Designing a minibinder against a DUF1471 domain-containing protein

The target is a DUF1471 domain-containing protein from Pectobacterium; the sequence shown may be one domain of it. In this document, structures and binding effects alike are inferred by computation, not observed.

Target sequence: MLRSLALVGLTFVSSMSFAAELVTHEEVAKLNLVKIETISVGSRVGEDIKSPSDVRNNVFSEKADAKGGSYYEVVSVREQGQTLVATAIVYK

The site is a patch of strand residues, greasy at Val41, Val74, Val77, Leu84 and Ala86, with Phe60 from a helix and Leu22 from a loop beside them. Around it lie polar and charged groups: Ser43, Asp48, Lys50 and Glu79. The binder is a 79-residue helical minibinder, which meets this patch mainly through its first and third helices.

Starting binder: SESIFERFRRLLRRLREDLRRNGASDDDADFDFESSSSSTTTTILTEAFQFLLRHDDDDDVEEKFLRFARRLIRRRRSS

This is the structural model for those sequences.
Amino acid sequence: MLRSLALVGLTFVSSMSFAAELVTHEEVAKLNLVKIETISVGSRVGEDIKSPSDVRNNVFSEKADAKGGSYYEVVSVREQGQTLVATAIVYK
Amino acid sequence: SESIFERFRRLLRRLREDLRRNGASDDDADFDFESSSSSTTTTILTEAFQFLLRHDDDDDVEEKFLRFARRLIRRRRSS
Repeated sequence: MLRSLALVGLTFVSSMSFAAELVTHEEVAKLNLVKIETISVGSRVGEDIKSPSDVRNNVFSEKADAKGGSYYEVVSVREQGQTLVATAIVYK
Repeated sequence: SESIFERFRRLLRRLREDLRRNGASDDDADFDFESSSSSTTTTILTEAFQFLLRHDDDDDVEEKFLRFARRLIRRRRSS
């Protein structure tokens, strides 16, 4: 009985991981993070990030979470006309 | 509310104007933030955007951004 509750509790904690967080290049090296994938985010109308510090409203965090990552590092930002494209590396 | 990309673009416009007003060199005044073909421009945009993301919550982020980005441009052009 206690064993079943503990298992469910552990599962919930594991399933409720925090949204992926922004890291700097220095932090990637210091923490020995493992690269898993690269993602891109464009600044099209209606696709923008409204509050990067609020990870629940952050498209980088959403895309990194979808890849199973815990961190992301923005490594490139480009402008093409009226569009901005940012590329990030996802780490676990 | 204003997205981070809209804020970044607005701040880049302010930066360009600030560089022109302060009597910066013609190269500084003509800096084209919209060109993706320059590796120096891409590096500057990337580092400036990273700064904005890190300090998004700060009350004085726009002033800090302009100071940081201006120093960044000078460093890249001087080296």

Each candidate below puts one or more replacements into the reference, meaning the best design so far. A candidate predicted to bind better becomes the new reference; otherwise the reference stays as it is. Before reading each outcome, try to guess it from the chemistry.

The phenylalanine 49 to tryptophan variant's affinity probably sinks far below the reference. Phe49, on the binder's third helix, nestles against the target's Phe60, Val74 and Val77. With tryptophan the prediction gives no trustworthy placement, so its new contacts are unknown. Perhaps the larger ring system is too big for a space that phenylalanine fills.

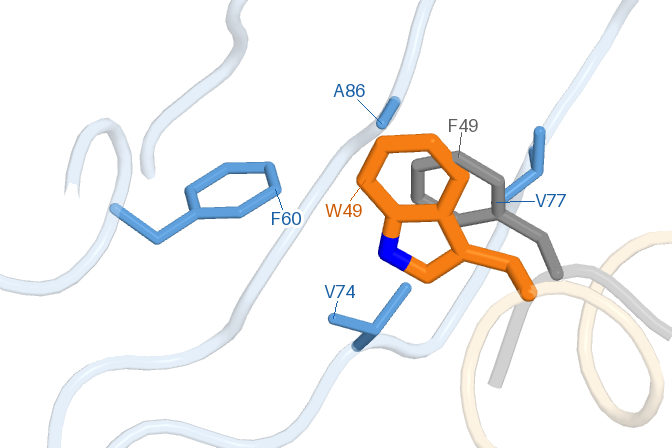
Phenylalanine 49 to tryptophan, with the old side chain gray, the new one orange and the target's Phe60, Val74, Val77 and Ala86 blue. Throughout, dashed lines are the polar contacts of just the one model drawn; some don't hold up in repeat predictions, and the text doesn't count them.

Flagging leucine 45 to valine, threonine 46 to tryptophan and aspartate 56 to leucine — probably much looser than the reference. Leu45 rests on the target's Val77. Thr46 lies against Val75 and Ser76, and its side chain hydrogen-bonds to the backbone of Val77. Asp56, in a loop, sits against Pro52. No reliable pose emerges. Tryptophan's bulk at 46 may be one problem, but the three replacements cannot be separated.

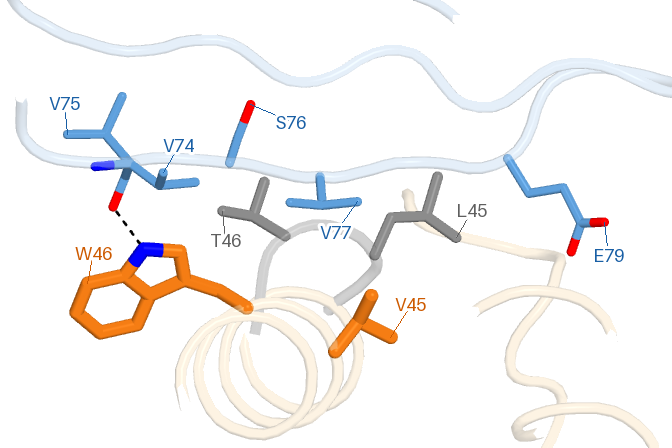
Threonine 46 to tryptophan and leucine 45 to valine, near the target's Val74, Val75, Ser76, Val77 and Glu79.

Introduced into the reference, threonine 46 to serine, phenylalanine 49 to tyrosine and arginine 54 to glutamate are predicted to produce a large loss in binding to the target. Thr46 and Phe49 make the contacts already described, while Arg54 only grazes the target's Leu22. The new arrangement is not predicted with confidence. Tyrosine may suit the greasy surroundings of position 49 less well because it adds a polar hydroxyl, though the loss is shared among three changes.

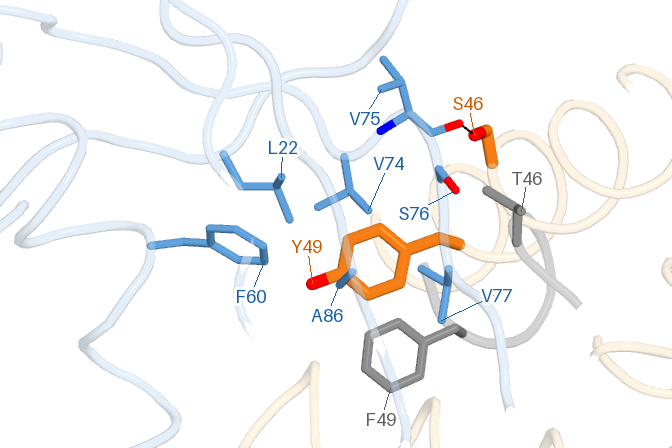
Threonine 46 to serine and phenylalanine 49 to tyrosine, near the target's Leu22, Phe60, Val74, Val75, Ser76, Val77 and Ala86.

Outcome of phenylalanine 8 to histidine, leucine 12 to phenylalanine and phenylalanine 49 to methionine: predicted to destabilize the complex with the target. The first two positions, on helix 1, touch the target lightly: Phe8 at Val77 and Leu84, Leu12 at Glu79. Phe49 is the more deeply engaged residue. Methionine is greasy but lacks an aromatic ring, which may matter here; with no dependable pose, that stays a guess.

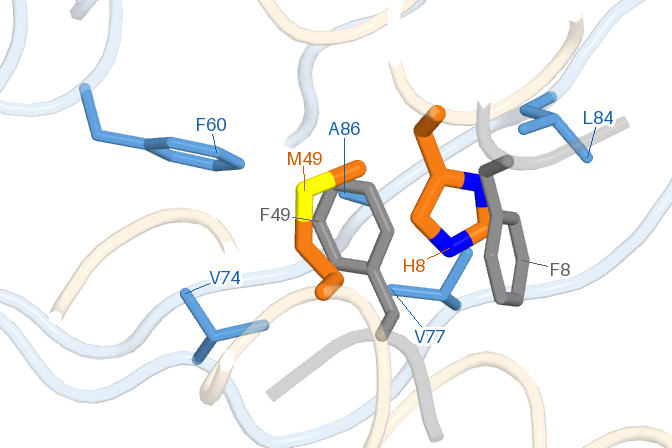
Phenylalanine 49 to methionine and phenylalanine 8 to histidine, near the target's Phe60, Val74, Val77, Leu84 and Ala86.

The arginine 9 to tyrosine, threonine 46 to histidine variant's affinity probably sinks far below the reference. Arg9, on helix 1, lightly contacts the target's Ser43, Glu79, Gln82 and Leu84; Thr46 keeps its place by Val75, Ser76 and Val77. The variant's own contacts cannot be read with confidence. Tyrosine gives up arginine's positive charge near Glu79, a possible part of the loss, but histidine changes position 46 at the same time.

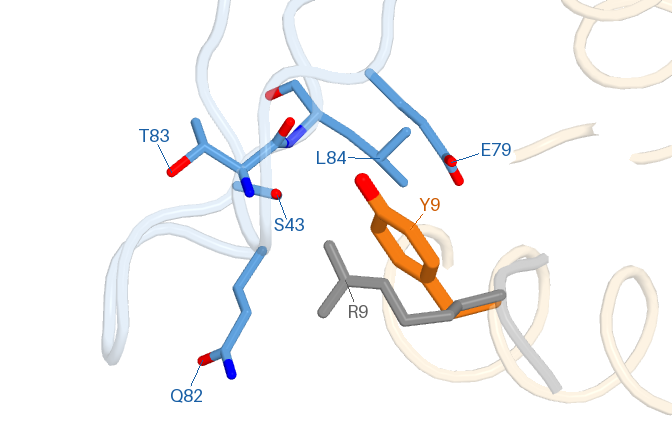
Arginine 9 to tyrosine, with the variant laid onto the earlier design's pose, near the target's Ser43, Glu79, Gln82, Thr83 and Leu84.

Flagging phenylalanine 33 to arginine and threonine 46 to phenylalanine — probably much looser than the reference. Phe33, on helix 2, makes only slight contact with the target's Glu79, whereas Thr46 both touches the strand and hydrogen-bonds to it. Phenylalanine's side chain cannot form that hydrogen bond, a likely contributor. The predicted pose is too uncertain to show more.

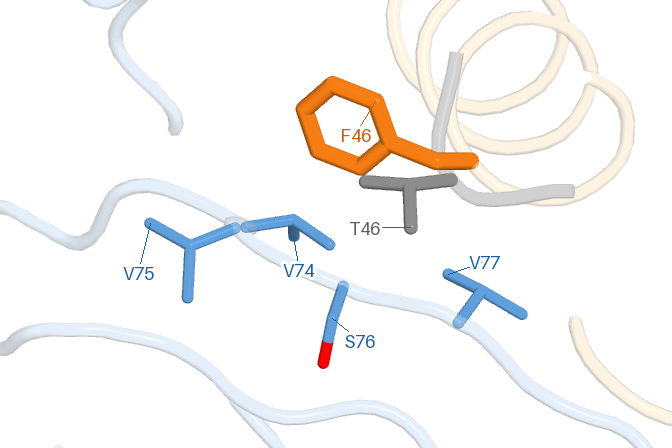
Threonine 46 to phenylalanine, near the target's Val74, Val75, Ser76 and Val77.

Introduced into the reference, glutamine 50 to asparagine is predicted to produce a gain in binding to the target. This helix 3 side chain hydrogen-bonds to the backbone of the target's Val74 both before and after. Asparagine carries the same amide group on a shorter chain, so the chemistry is conserved, but the contacts do not explain the improvement. Asparagine 50 is carried forward in the new reference.

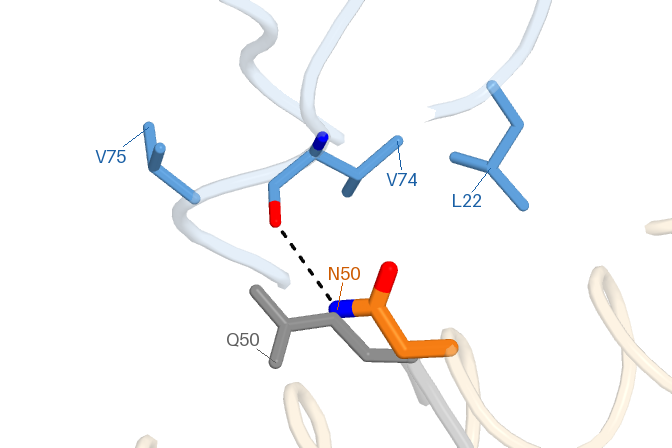
Glutamine 50 to asparagine, near the target's Leu22, Val74 and Val75.

Outcome of aspartate 30 to leucine, threonine 42 to valine and aspartate 56 to glutamine: predicted to stabilize the complex with the target. Position 30, on helix 2, has no lasting target contact either way. Position 42, on helix 3, brushes the target's Ser76 and Val77, and valine also reaches Arg78. At loop position 56, light contact with Arg56 and Asn57 narrows to Asn57. Elsewhere, the backbone of the binder's Ile4 gains a hydrogen bond to Asn57. Which replacement helps is unresolved; all three join the reference.

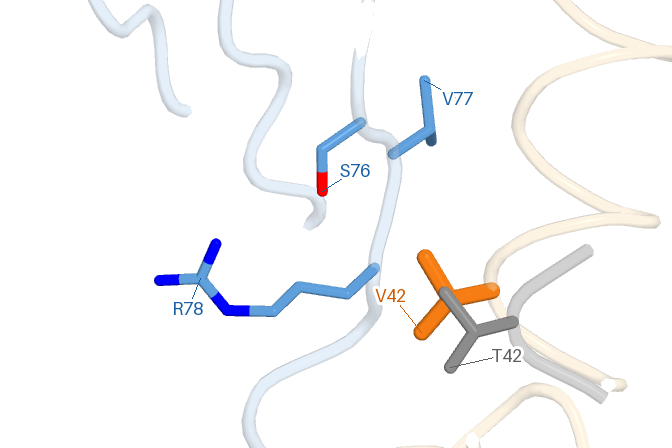
Threonine 42 to valine, near the target's Ser76, Val77 and Arg78.

The phenylalanine 5 to threonine, glutamate 6 to tyrosine, arginine 54 to tyrosine variant's affinity probably sinks below the reference. On helix 1, Phe5 covers the target's Val41, Ser43, Phe60, Leu84 and Ala86; threonine keeps only Leu84. Tyr6 gains contact with Asp48 and Ile49, and Tyr54 touches Leu22 alone, where arginine also reached Val23 and Thr24. Arg16 gains a salt bridge with Glu79, and Leu53 a contact with Val74. These gains apparently do not compensate, perhaps because threonine is too small to cover the greasy patch.

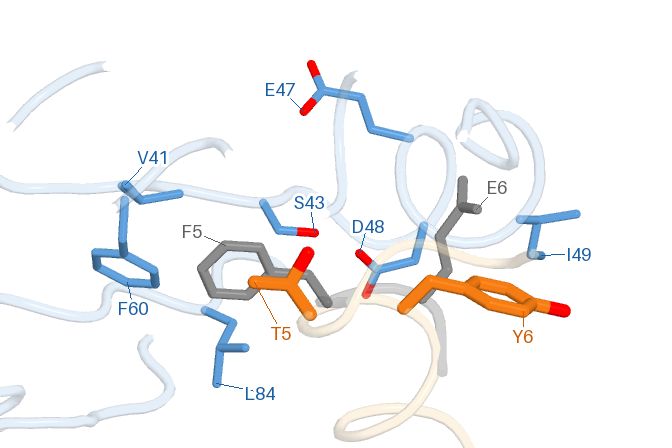
Phenylalanine 5 to threonine and glutamate 6 to tyrosine, near the target's Val41, Ser43, Glu47, Asp48, Ile49, Phe60 and Leu84.

Flagging aspartate 32 to lysine, leucine 53 to lysine and arginine 54 to proline — probably much looser than the reference. Position 32, on helix 2, is free of the target before and after. Leu53 sits against the target's Leu22; lysine only skims Leu22, Thr24 and Glu27, and Pro54 loses arginine's light contacts. The whole pose shifts, costing Ile4's hydrogen bond, Phe5's hold on Val41 and Phe49's on Phe60, despite a new Arg16 salt bridge with Glu79. Proline tends to disrupt helices, so it may be involved.

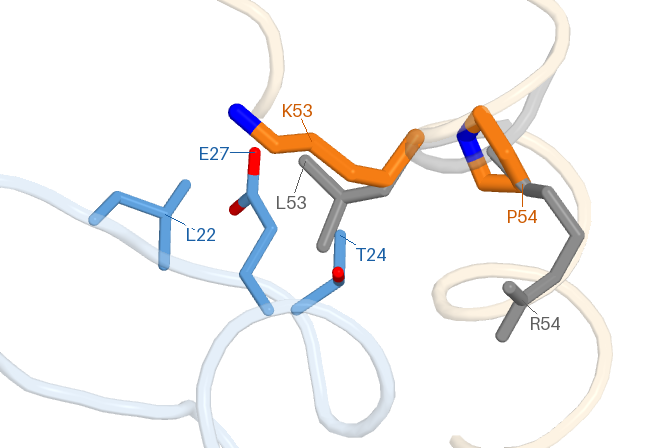
Leucine 53 to lysine and arginine 54 to proline, with the old binder laid onto the new pose, near the target's Leu22, Thr24 and Glu27.

Introduced into the reference, glutamate 34 to asparagine, serine 36 to tyrosine and asparagine 50 to aspartate are predicted to produce a large loss in binding to the target. Loop residue Glu34 has no steady contact, its neighbor Ser36 grazes the target's Glu79, and Asn50 holds Val74's backbone. Aspartate swaps a neutral amide for a negative charge, which may weaken that hold. No pose is reliable enough to test this.

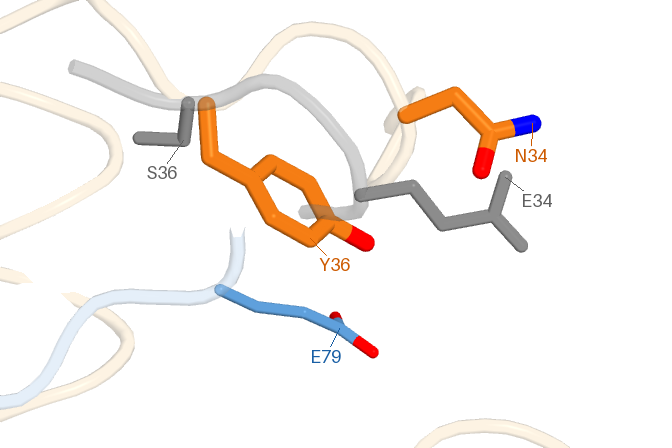
Serine 36 to tyrosine and glutamate 34 to asparagine, near the target's Glu79.

Outcome of arginine 9 to glutamine and asparagine 50 to aspartate: predicted to strongly destabilize the complex with the target. In the reference, Arg9 hydrogen-bonds to Ser43 and to the backbones of Ser43 and Arg44, and lies along Val45 and Leu84. Glutamine keeps only the bond to Ser43 itself and the Leu84 contact. Asp50 loses the Val74 hydrogen bond and merely touches Leu22, and Ile4's bond to Asn57 goes too. Lost hydrogen bonding at both positions is a plausible cause, with the shares unknown.

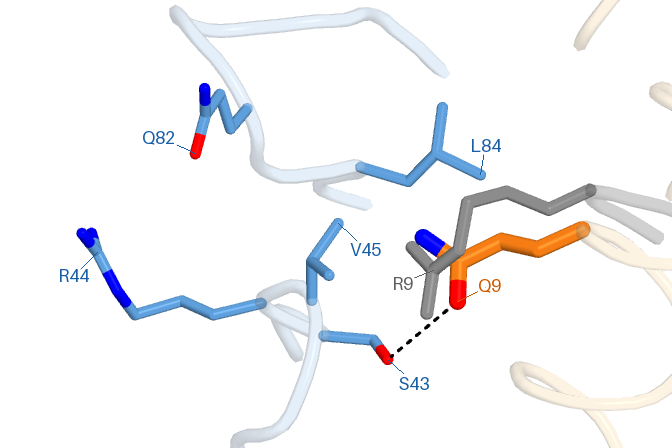
Arginine 9 to glutamine, near the target's Ser43, Arg44, Val45, Gln82 and Leu84.

The asparagine 50 to isoleucine variant's affinity probably sinks far below the reference. This replacement stands alone, so the loss belongs to it. Isoleucine's hydrocarbon side chain cannot hydrogen-bond to Val74's backbone, the likely root of the trouble. It finds no steady contact in exchange, the pose shifts, and both Ile4's hydrogen bond and Phe49's contact with Val74 disappear.

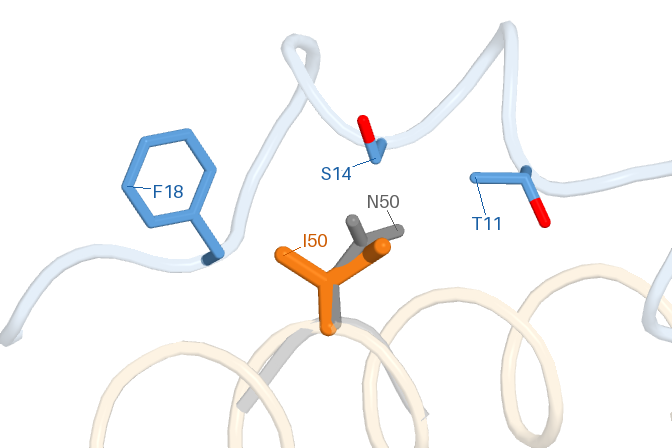
Asparagine 50 to isoleucine, with the old binder laid onto the new pose, near the target's Thr11, Ser14 and Phe18.

Flagging aspartate 32 to alanine and phenylalanine 68 to leucine — probably tighter than the reference. Neither position, one on helix 2 and the other on helix 4, has steady target contact before or after. Elsewhere, Glu6 gains a salt bridge with the target's Lys50 and Arg16 one with Glu79, while Ile4's hydrogen bond is lost. How such distant replacements lead to this is not clear from the contacts. Both are carried forward.

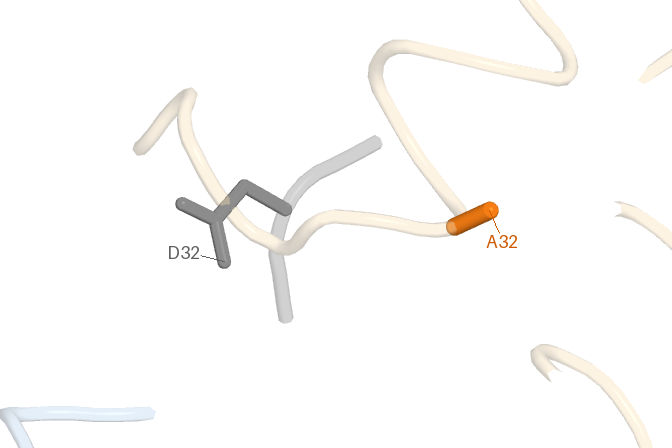
Aspartate 32 to alanine, with the old binder laid onto the new pose and no target residue close enough to be drawn.

Introduced into the reference, serine 1 to lysine, leucine 12 to tyrosine and leucine 53 to tyrosine are predicted to produce a large loss in binding to the target. Ser1, in the leading loop, hydrogen-bonds through its backbone to Lys50. Leu12 lightly touches Glu79, and Leu53 covers Leu22. Lysine at position 1 would place like charges near each other, possibly a penalty, but the pose is unresolved and the blame cannot be divided.

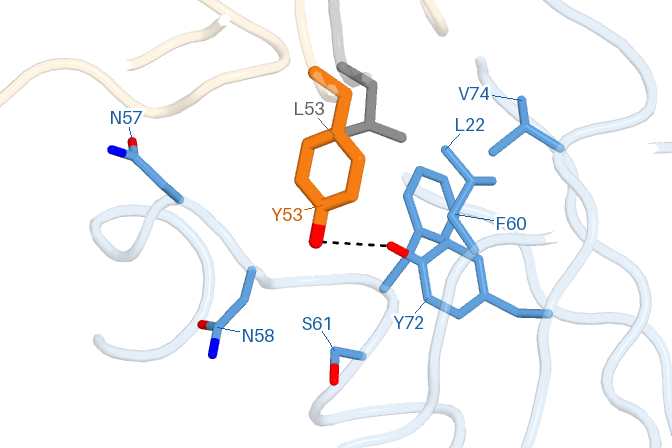
Leucine 53 to tyrosine, near the target's Leu22, Asn57, Asn58, Phe60, Ser61, Tyr72 and Val74.

Outcome of arginine 9 to asparagine and phenylalanine 49 to tryptophan: predicted to strongly destabilize the complex with the target. Arg9 now bonds to Ser43, side chain and backbone, and lies on Val45 and Leu84; Phe49 still fills its place by Phe60, Val74 and Val77. Tryptophan 49 alone was already predicted to be very costly in the starting design, so asparagine's share cannot be judged. The new contacts are unclear.

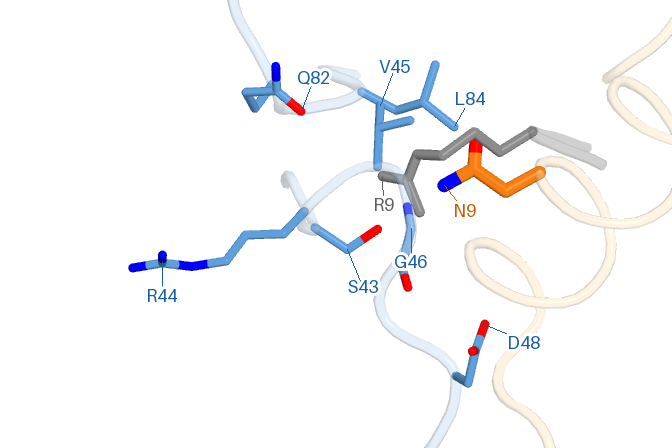
Arginine 9 to asparagine, near the target's Ser43, Arg44, Val45, Gly46, Asp48, Gln82 and Leu84.

The serine 1 to alanine, arginine 16 to alanine variant's affinity probably sinks below the reference. Ala1 loses the backbone hydrogen bond to Lys50 and only brushes Val55. Arg16, on helix 1, had a salt bridge with Glu79; uncharged alanine cannot make one and is left without steady contact. That missing charge pair probably contributes, though the pair of replacements was not split.

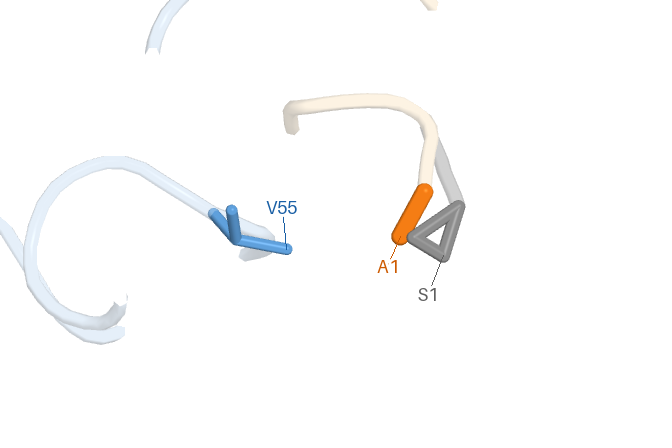
Serine 1 to alanine, near the target's Val55.

Flagging serine 3 to glutamine, glutamate 6 to tyrosine and arginine 9 to isoleucine — probably much looser than the reference. Ser3 hydrogen-bonds to Asp48. Glu6 pairs with Lys50, although it also lies against the like-charged Asp48. Arg9 bonds to Ser43. Tyrosine and isoleucine both remove charge from this polar edge, a possible reason, but the replaced side chains have no confident placement.

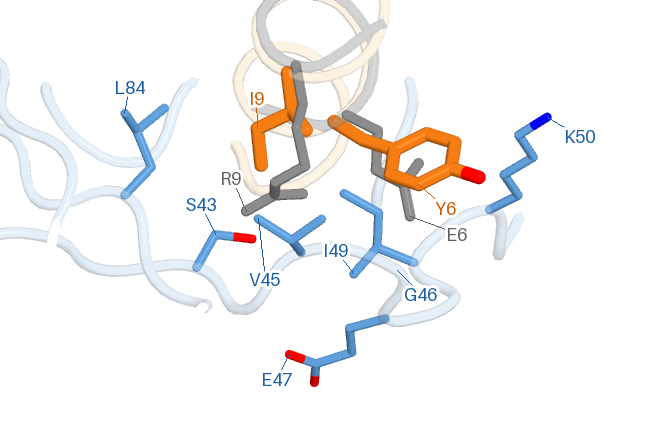
Arginine 9 to isoleucine and glutamate 6 to tyrosine, near the target's Ser43, Val45, Gly46, Glu47, Ile49, Lys50 and Leu84.

Introduced into the reference, phenylalanine 8 to asparagine is predicted to produce a large loss in binding to the target. Phe8 rests on the target's Leu84 from helix 1. Asparagine is smaller and polar, so it probably makes a poor partner for leucine. Its actual contacts remain uncertain, but as a lone replacement it carries the whole predicted loss.

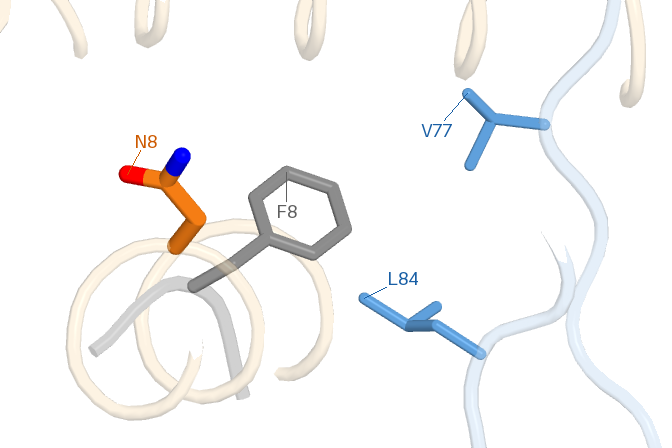
Phenylalanine 8 to asparagine, near the target's Val77 and Leu84.

The best design overall is therefore the reference set by alanine 32 and leucine 68, which also carries leucine 30, valine 42, asparagine 50 and glutamine 56. It is predicted to bind far better than the starting binder.

Final binder: SESIFERFRRLLRRLREDLRRNGASDDDALFAFESSSSSTTVTILTEAFNFLLRHQDDDDVEEKFLRLARRLIRRRRSS

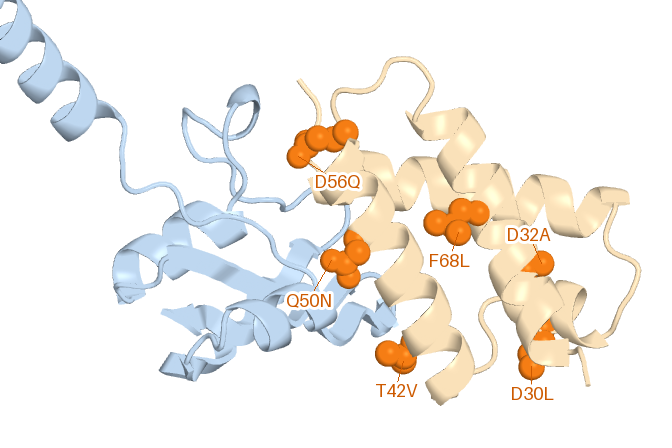
The whole final complex, with the target pale blue, the binder pale orange and the side chains that differ from the start shown as orange spheres.

What does this target want from a binder? The predictions favor greasy side chains over its greasy patch. Phenylalanine at 49 is the clearest case, since tryptophan alone is costly and tyrosine and methionine appear only in losing groups. Phenylalanine at 8 is also supported by a lone replacement. Phenylalanine at 5 and leucine at 53 look valuable, but were tested only in company.

Position 50 wants a side chain that hydrogen-bonds to Val74's backbone: asparagine is favored over glutamine, isoleucine is costly, and aspartate appears only in losing pairs. Threonine at 46 combines strand contact with a hydrogen bond; every substitute tried there sits in a losing group, so its importance is likely, not proven. Around the rim, arginine at 9 suits Ser43, arginine at 16 suits Glu79, and glutamate at 6 suits Lys50, with the same caution about grouped changes.

The predictions advise against oversized rings at 49, polar replacements at 8, and side chains at 50 that give up the hydrogen bond. They also leave room for improvement away from the contact surface, as at 30, 32 and 68, although the contacts do not say why.